Researcher: The target is a substrate binding domain-containing protein from Alteromonadales.

Target sequence: MAEFCKHHPEVEIELIVTNRMVDIINDGFDLAIRTADLADSSLIARRLIDSRWVVCASPEYVAKYGTPTHPEHLKAHECLIYKYEGVGPDHWQFSEHEQDFFVQVLGRFHANSLESIKQAVLNDFGIAYLPQILIHEELQSGRLVPLLKDHTAKNLGVYAVYPRSRQPDKKLNLLVEHFRDAFQREKAYFY

Starting minibinder: HSVSFAIAFARVMQRILKEYADKFLENIRKEYEKEGGDEEELEKFLESFKELLEKIAEEFDEELEKLEERLESGEFDDDDTYFEAPIRLR

Computed backbone of the complex, before any changes:
């Protein structure tokens, strides 16, 4: 505790939106909050919260085309496909009886922006699989309704990452605990 | 991963940095008092840590504003992206 009283740090924060992760050690950072995990033995990664994805549609869409009751029924629905660099943007992940599986969905609407998918689902164009944090308000207001709640299985972890050499640092650890406590208090954005 | 997710996450982080400092400081106070520590040392520590949290919140507000401006200008690639907020405490 006495060591914390001697520190009066100058703080620098950068917000980085990129497909490449910052090299925390070589760039001289003490900590990073990340939405990705690293398999790097020189870094400690502490999970702060899970960010869930939600299958959803507008009430108007489901009133007109029906509510799917099982993920395989999505094959008969218009699904809004978020495409990104990677394998299987049209393979949506689900779980049943603790077993993960994928459903290959179909749809005419493809976008490389989650915001575009959000606007399409709000305009009744089909069914989307979106991060809850992106549509939290619309779920609360009823502008979007969740579907297949018992089968959704897609998550993204949120982590505090720092060099292993900083593990004994009590001020850093308290800061990480602060973030963890605070994220858990805001859990309605995530799950 | 996308810019939309990154912005939504950054806004929640901004709320976190503004809203929960006082509660966390009170939790630290309670734990330190159980251990029978020096009250003057405790208050100096709490003040220093509060200043740290306030500085983090201020810097984050500025960076989020810059990020939102970059988004509005169309700067971001729509390929796979993620959020990262690296912090330097020196």
């Amino acid at each position: 505790m006495a060591e914390f009283c001697k520190h009066h740090p100058e703080v620098e924060i950068e917000l980085i939106v990129t497909n490449r992760m910052v090299d925390i050690i070589n760039d001289g950072f003490d900590l990073a909050i990340r939405t990705a995990d690293l398999a790097d033995s020189s870094l400690i990664a502490r999970r702060l919260i899970d960010s869930r994805w939600v299958v959803c549609a507008s009430p108007e869409y489901v009133a007109k085309y029906g509510t799917p009751t099982h993920p395989e029924h999505l094959k008969a629905h218009e699904c809004l496909i978020y495409k990104y660099e990677g394998v299987g943007p049209d393979h949506w992940q689900f779980s049943e009886h603790e077993q993960d599986f994928f459903v290959q969905v179909l749809g005419r609407f493809h976008a490389n922006s989650l915001e575009s998918i959000k606007q399409a689902v709000l305009n009744d164009f089909g069914i989307a699989y979106l991060p809850q944090i992106l549509i939290h308000e619309e779920l609360q207001s009823g502008r979007l309704v969740p579907l297949l709640k018992d089968h959704t299985a897609k998550n993204l972890g949120v982590y505090a990452v720092y060099p292993r050499s900083r593990q004994p640092d009590k001020k850093l650890n308290l800061l990480v605990e602060h973030f963890r406590d605070a994220f858990q208090r805001e859990k309605a954005y995530f799950y | 991963h996308s810019v939309s997710f990154a912005i939504a996450f950054a806004r929640v982080m901004q709320r976190i940095l503004k809203e929960y400092a006082d509660k966390f400081l009170e939790n630290i106070r309670k734990e330190y008092e159980k251990e029978g520590g020096d009250e003057e040392e405790l208050e100096k520590f709490l003040e220093s840590f509060k200043e740290l949290l306030e500085k983090i919140a201020e810097e984050f507000d500025e960076e989020l504003e810059k990020l939102e401006e970059r988004l509005e200008s169309g700067e971001f690639d729509d390929d796979d992206t993620y959020f990262e907020a690296p912090i330097r405490l020196r």

Modeller: Every structure and binding outcome here is computed, not measured.

Researcher: Binder A8, in the first helix, touches target I133. Is A8P an upgrade?

Modeller: No, more of a predicted sidegrade, so the baseline stays. Proline keeps the I133 contact, and may be tolerated because it sits near the helix's start.

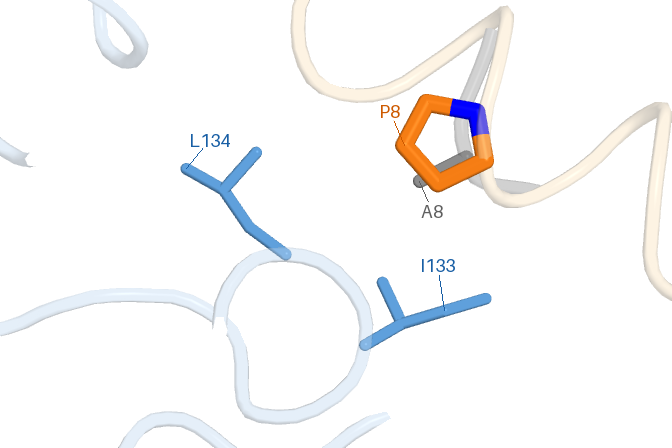
A8P beside target I133 and L134, with the old side chain gray, the new one orange and target residues blue. Here and below, any dashes link polar atoms that lie close in one sampled model; the text counts only contacts that most of the models share.

Researcher: Say whether S2E/I56N/E59Y/E84L raises binding. Binder loop residue S2 touches target L114, second-helix I56 and E59 meet target V11 and I13, and strand residue E84 salt-bridges target R34.

Modeller: It doesn't; it lowers predicted binding. E2 adds hydrogen bonds, but N56 trades hydrophobic packing for a hydrogen bond to target V11's backbone, Y59 makes little contact, and L84 loses the salt bridge. Any of these losses could contribute.

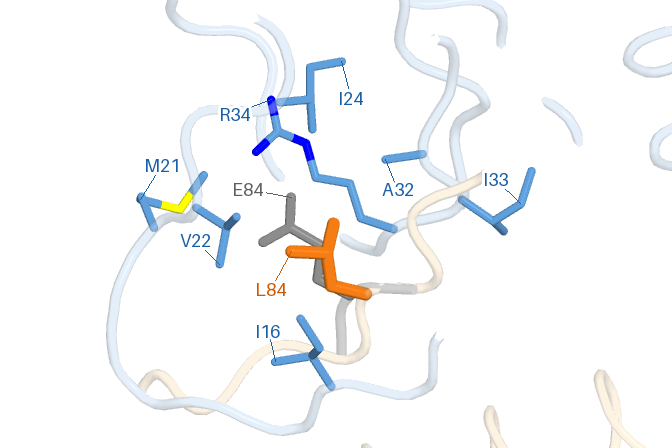
E84L near target V22, A32 and R34.

Researcher: Binder L52, in the second helix, rests against target K171. Can I order L52R without worrying about losing binding?

Modeller: No, binding is expected to drop. Arginine leaves K171 and only grazes target V11. A positive charge probably suits that lysine's surroundings less than leucine does.

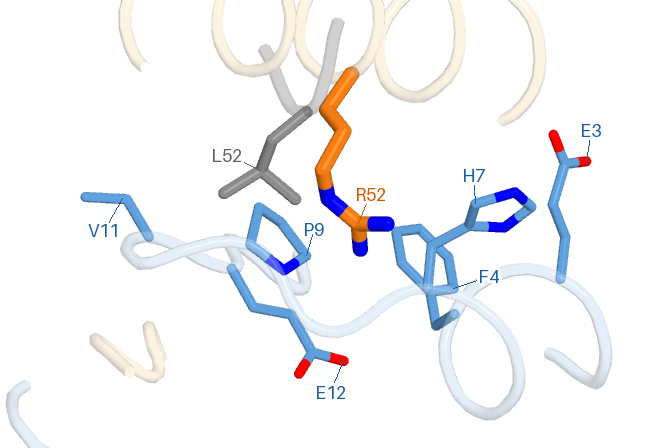
L52R near target P9 and V11, with the old binder laid onto the new pose.

Researcher: Binder strand residue I87 touches target I13 and F179 and pairs with the backbone of target D30 and L31. Is I87Q an upgrade?

Modeller: No, a large predicted downgrade. Glutamine holds no steady contact, and the pose shifts. A hydrophobic side chain here apparently helps seat the strand.

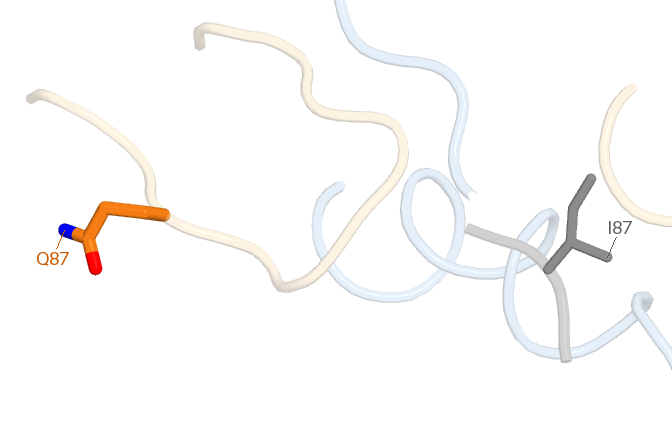
I87Q, with the old binder laid onto the new pose.

Researcher: Binder F60, in the second helix, lies against target I13 and L15. Say whether F60D raises binding.

Modeller: It doesn't; modelled binding falls sharply. Aspartate scarcely reaches L15, and is probably too short and too charged to cover this hydrophobic patch.

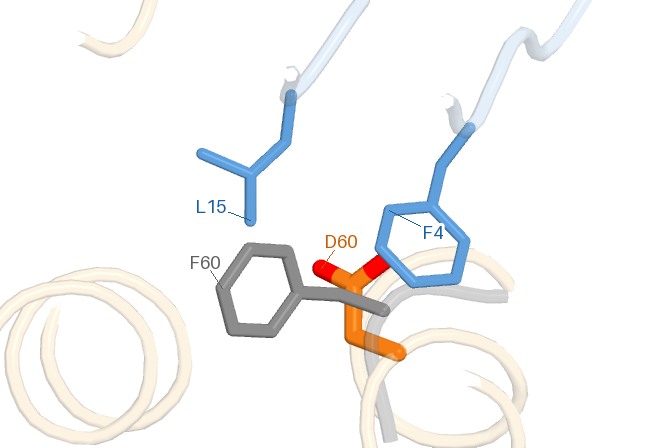
F60D near target F4 and L15.

Researcher: Binder strand residue L89 touches target D30 and hydrogen-bonds to it through its own backbone. Can I order L89I without losing binding?

Modeller: Yes, predicted binding improves greatly, and this becomes the baseline. Isoleucine keeps that bond and reaches target I13. The pose shifts, with binder S48 now hydrogen-bonding to target K171. The gain may reflect that resettling more than any one contact.

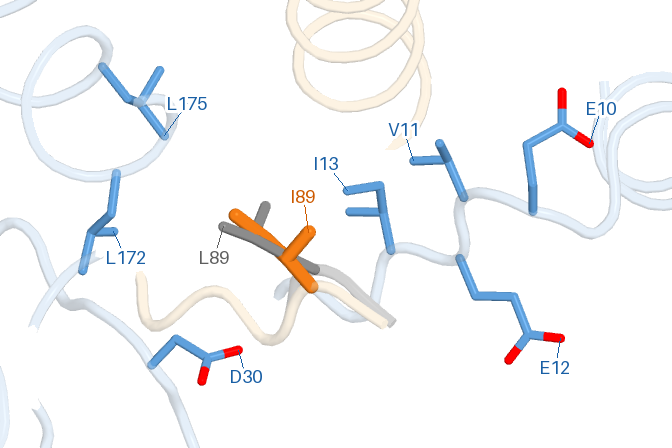
L89I near target I13, D30 and L175.

Researcher: Is E51A/D78P/E84Q/P86L an upgrade? Binder second-helix E51 sits near target E10, and loop residue D78 has no steady contact. On the strand, E84 salt-bridges target R34, while P86 touches target I16, V22 and F29.

Modeller: Yes, a predicted upgrade, and all four mutations join the baseline. A51 removes a like-charge pairing, P78 still lacks steady contact, and Q84 hydrogen-bonds to target R34 and the R20 backbone. L86 keeps proline's neighbours and adds target E14 and A32. Less repulsion and a better-fitting strand are plausible reasons, though no mutation is isolated.

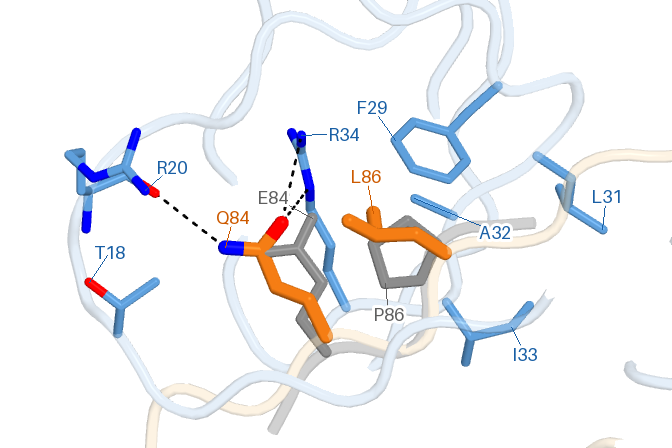
E84Q/P86L near target R20, F29, A32 and R34.

Researcher: Say whether I16H/L17M/F24T/D79A raises binding. In the binder's first helix, I16 touches target A182 and F183, L17 target F179, and F24 target L174, E177 and H178. Binder loop residue D79 hydrogen-bonds to target Y82 and L114.

Modeller: It doesn't; predicted binding drops steeply. M17 retains F179 and T24 hydrogen-bonds to H178, but H16 leaves F183 and A79 loses both bonds. Thinner hydrophobic cover and a released loop could each matter.

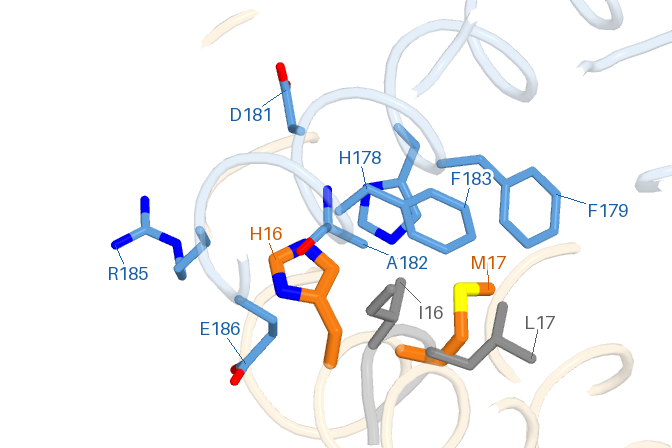
I16H/L17M near target H178, F179, A182 and F183.

Researcher: Can I order F5V/L52W/D80F/R90H without losing binding? Binder F5, in the first helix, touches target P131, I133 and L156, and L52 meets target P9 and K171. In the binder's loops, D80 touches target V17 and R90 pairs with target E10's backbone.

Modeller: No, expect much weaker binding. W52, F80 and H90 all find additional neighbours, but V5 retains only P131. Losing the aromatic ring's reach may outweigh those additions, although the effects aren't separable.

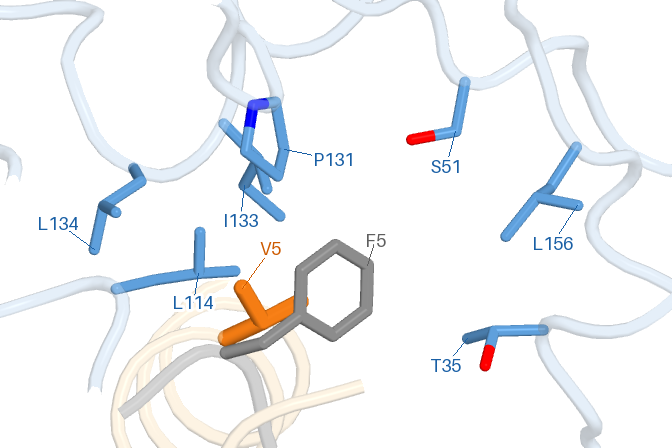
F5V near target P131, I133 and L156.

Researcher: Is E63W/L64E/F83A/L86A an upgrade? Binder second-helix E63 and strand residue F83 touch target L15, which L64 only brushes. Binder L86 spans target E14, I16, V22, F29 and A32.

Modeller: No, a severe downgrade in the predictions. W63 keeps L15, but E64 and A83 lose it, and A86 touches only F29. Both alanines lose backbone pairing, suggesting that larger side chains help hold the strand in place.

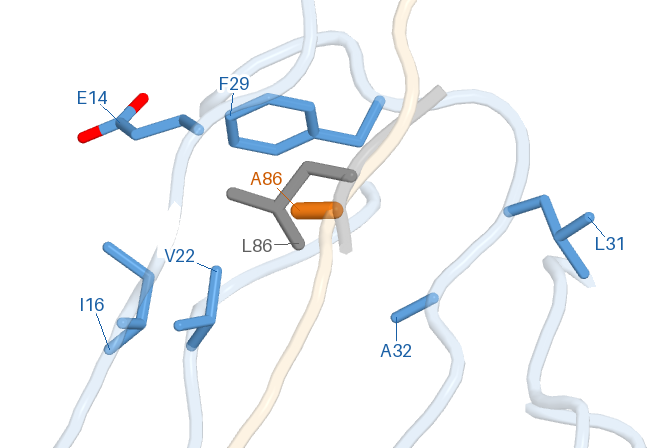
L86A near target I16, V22 and F29.

Researcher: Say whether F24W/F45E/L53M/A85L raises binding. On the binder's helices, F24 and F45 touch target L174, and L53 meets target H178. Strand residue A85 pairs with target I33's backbone.

Modeller: It doesn't; it lowers computed binding. W24 keeps L174 and M53 keeps H178, while E45 leaves L174. L85 adds contacts with target I13, L15 and I33, yet binder F60 loses I13 and I87 loses target F179. Crowding at 85 or charge at 45 may be responsible.

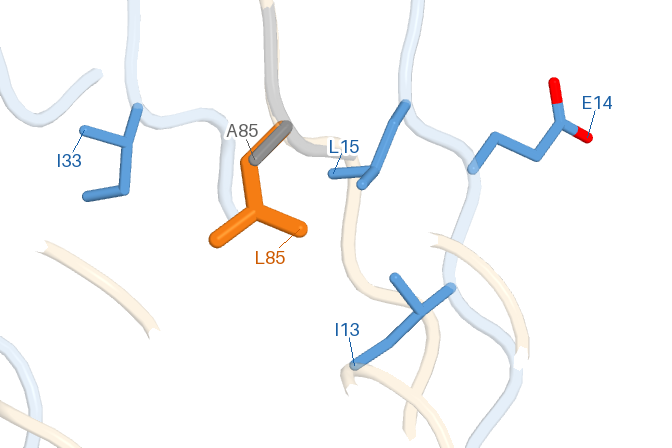
A85L near target I13, L15 and I33.

Researcher: Can I order L17W/F45Y/D79A/F83L without losing binding? Binder L17 touches target F179, F45 touches target L174, D79 bonds to target Y82 and L114, and F83 meets target L15 and T35.

Modeller: No, predicted binding falls a long way. W17 and Y45 keep their partners, but A79 shifts to target N19 and N112. L83 retains L15 while losing its backbone bonds to T35. Disturbing the loop and the strand's start is a plausible cause.

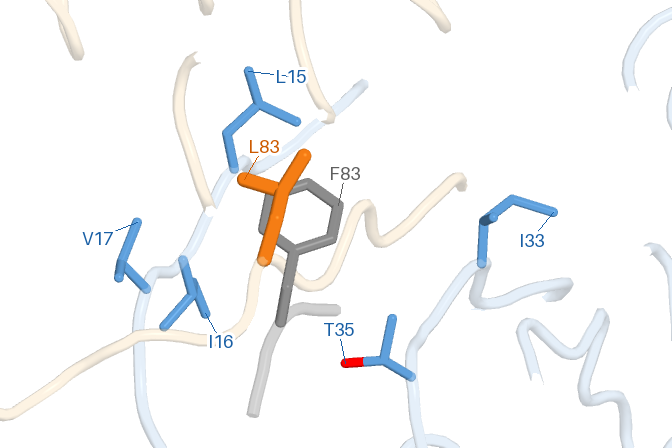
F83L near target L15, V17 and T35.

Researcher: Is F24T/Y82K/L86V/I89L an upgrade? Binder F24 touches target L174, E177 and H178, and the binder's loop residue Y82 touches target T18, N19 and A36. L86 covers the patch around target F29, and I89 bonds to target D30.

Modeller: No, a predicted sidegrade, so the baseline stays. T24 keeps only H178, with a hydrogen bond, K82 loses A36, and V86 loses target V22. Backbone bonds at 82, 86 and 89 survive, which may explain the tolerance. Leucine's return at 89 suggests isoleucine isn't essential in this setting.

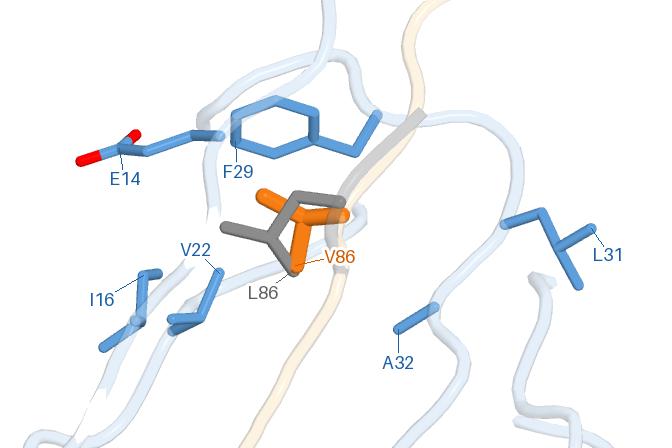
L86V near target I16, F29 and A32.

Researcher: Say whether F5S/R15Q/F24M/F60Y raises binding. Binder F5 sits by target I133, first-helix R15 salt-bridges target E186, F24 lies by target L174, and F60 covers target I13 and L15.

Modeller: It doesn't; predicted binding is far weaker, and the binder can't be placed reliably. Adding polarity at hydrophobic sites could contribute, but there are no dependable contacts to explain it.

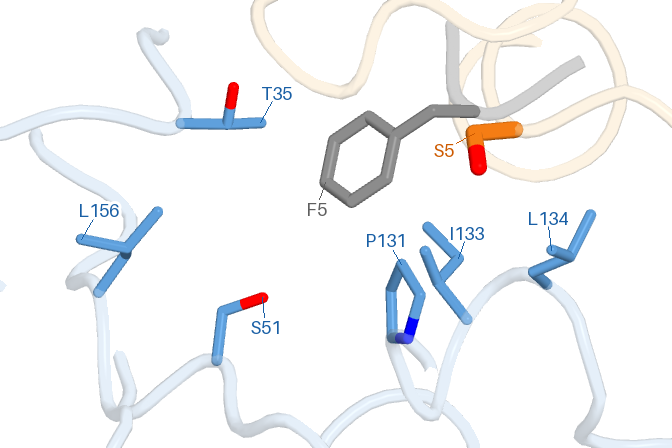
F5S near target P131, I133 and L156.

Researcher: Can I order R15E/F24M/E63D/R88Q without losing binding? Binder R15 and strand residue R88 salt-bridge target E186 and E12, respectively. F24 lies by target L174, and E63 touches target I13 and L15.

Modeller: No, a large loss is predicted, with no trustworthy pose. Removing both arginines from acidic partners is a reasonable suspect, though only on chemical grounds.

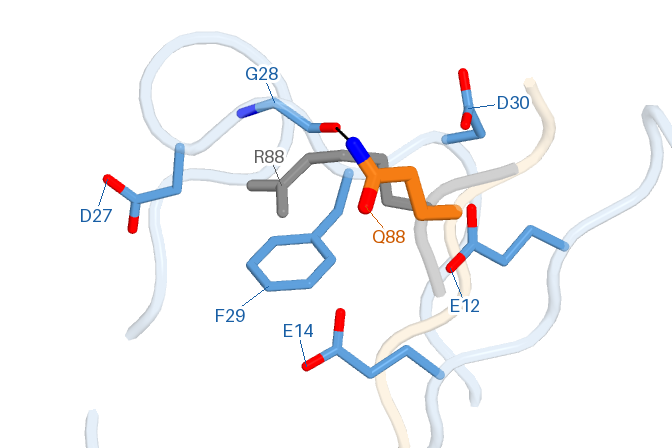
R88Q near target E12, D27 and F29.

Researcher: Binder A85 contacts target I33 through backbone pairing alone. Is A85F an upgrade?

Modeller: No, a major predicted downgrade. Phenylalanine keeps the pairing and touches target I13 and I33, but binder F60 loses I13, as in the design containing A85L. Bulk here probably competes with the binder's own helix for space.

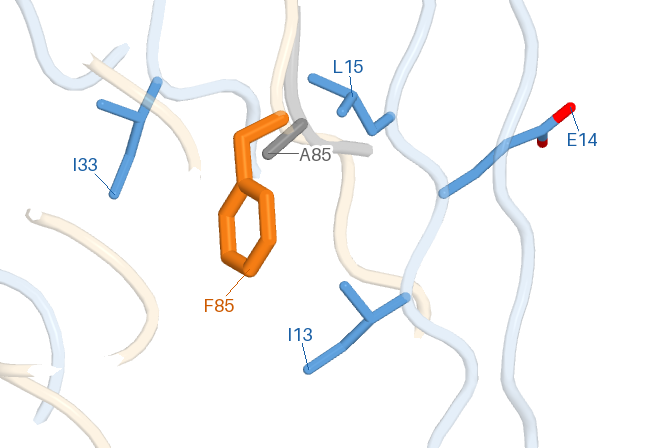
A85F near target I13, L15 and I33.

Researcher: Which design is best overall?

Modeller: The baseline carrying E51A/D78P/E84Q/P86L/L89I, which has a confidently modelled interface and is predicted to bind far better than the start.

Final sequence: HSVSFAIAFARVMQRILKEYADKFLENIRKEYEKEGGDEEELEKFLESFKALLEKIAEEFDEELEKLEERLESGEFDPDDTYFQALIRIR

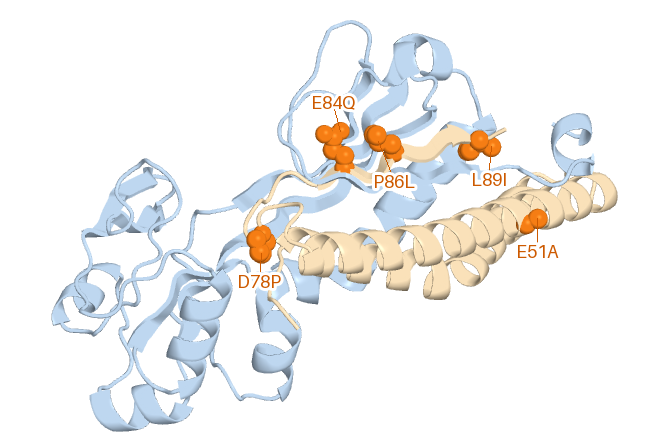
The final complex, with the target pale blue, the binder pale orange and side chains that differ from the start as orange spheres.

Researcher: What does this target want from a binder?

Modeller: The predictions favor a strand that hydrogen-bonds along two target segments, E10 to T18 and D30 to T35, flanked by helices covering hydrophobic surface. Single mutations give the clearest guidance: keep binder 85 small, 87 and 60 large and hydrophobic, and leucine rather than arginine at 52. Isoleucine is favored at 89, though apparently depending on context.

Combined mutations suggest, less firmly, phenylalanine at binder 5 and 83, leucine or valine at 86, glutamine at 84 and no negative charge at 51. They also support keeping D79 for its hydrogen bonds, and R15 and R88 opposite target glutamates. Avoid polar replacements at binder 60 and 87, changes that loosen the strand's backbone pairing, and bulk that gains contacts by displacing existing ones.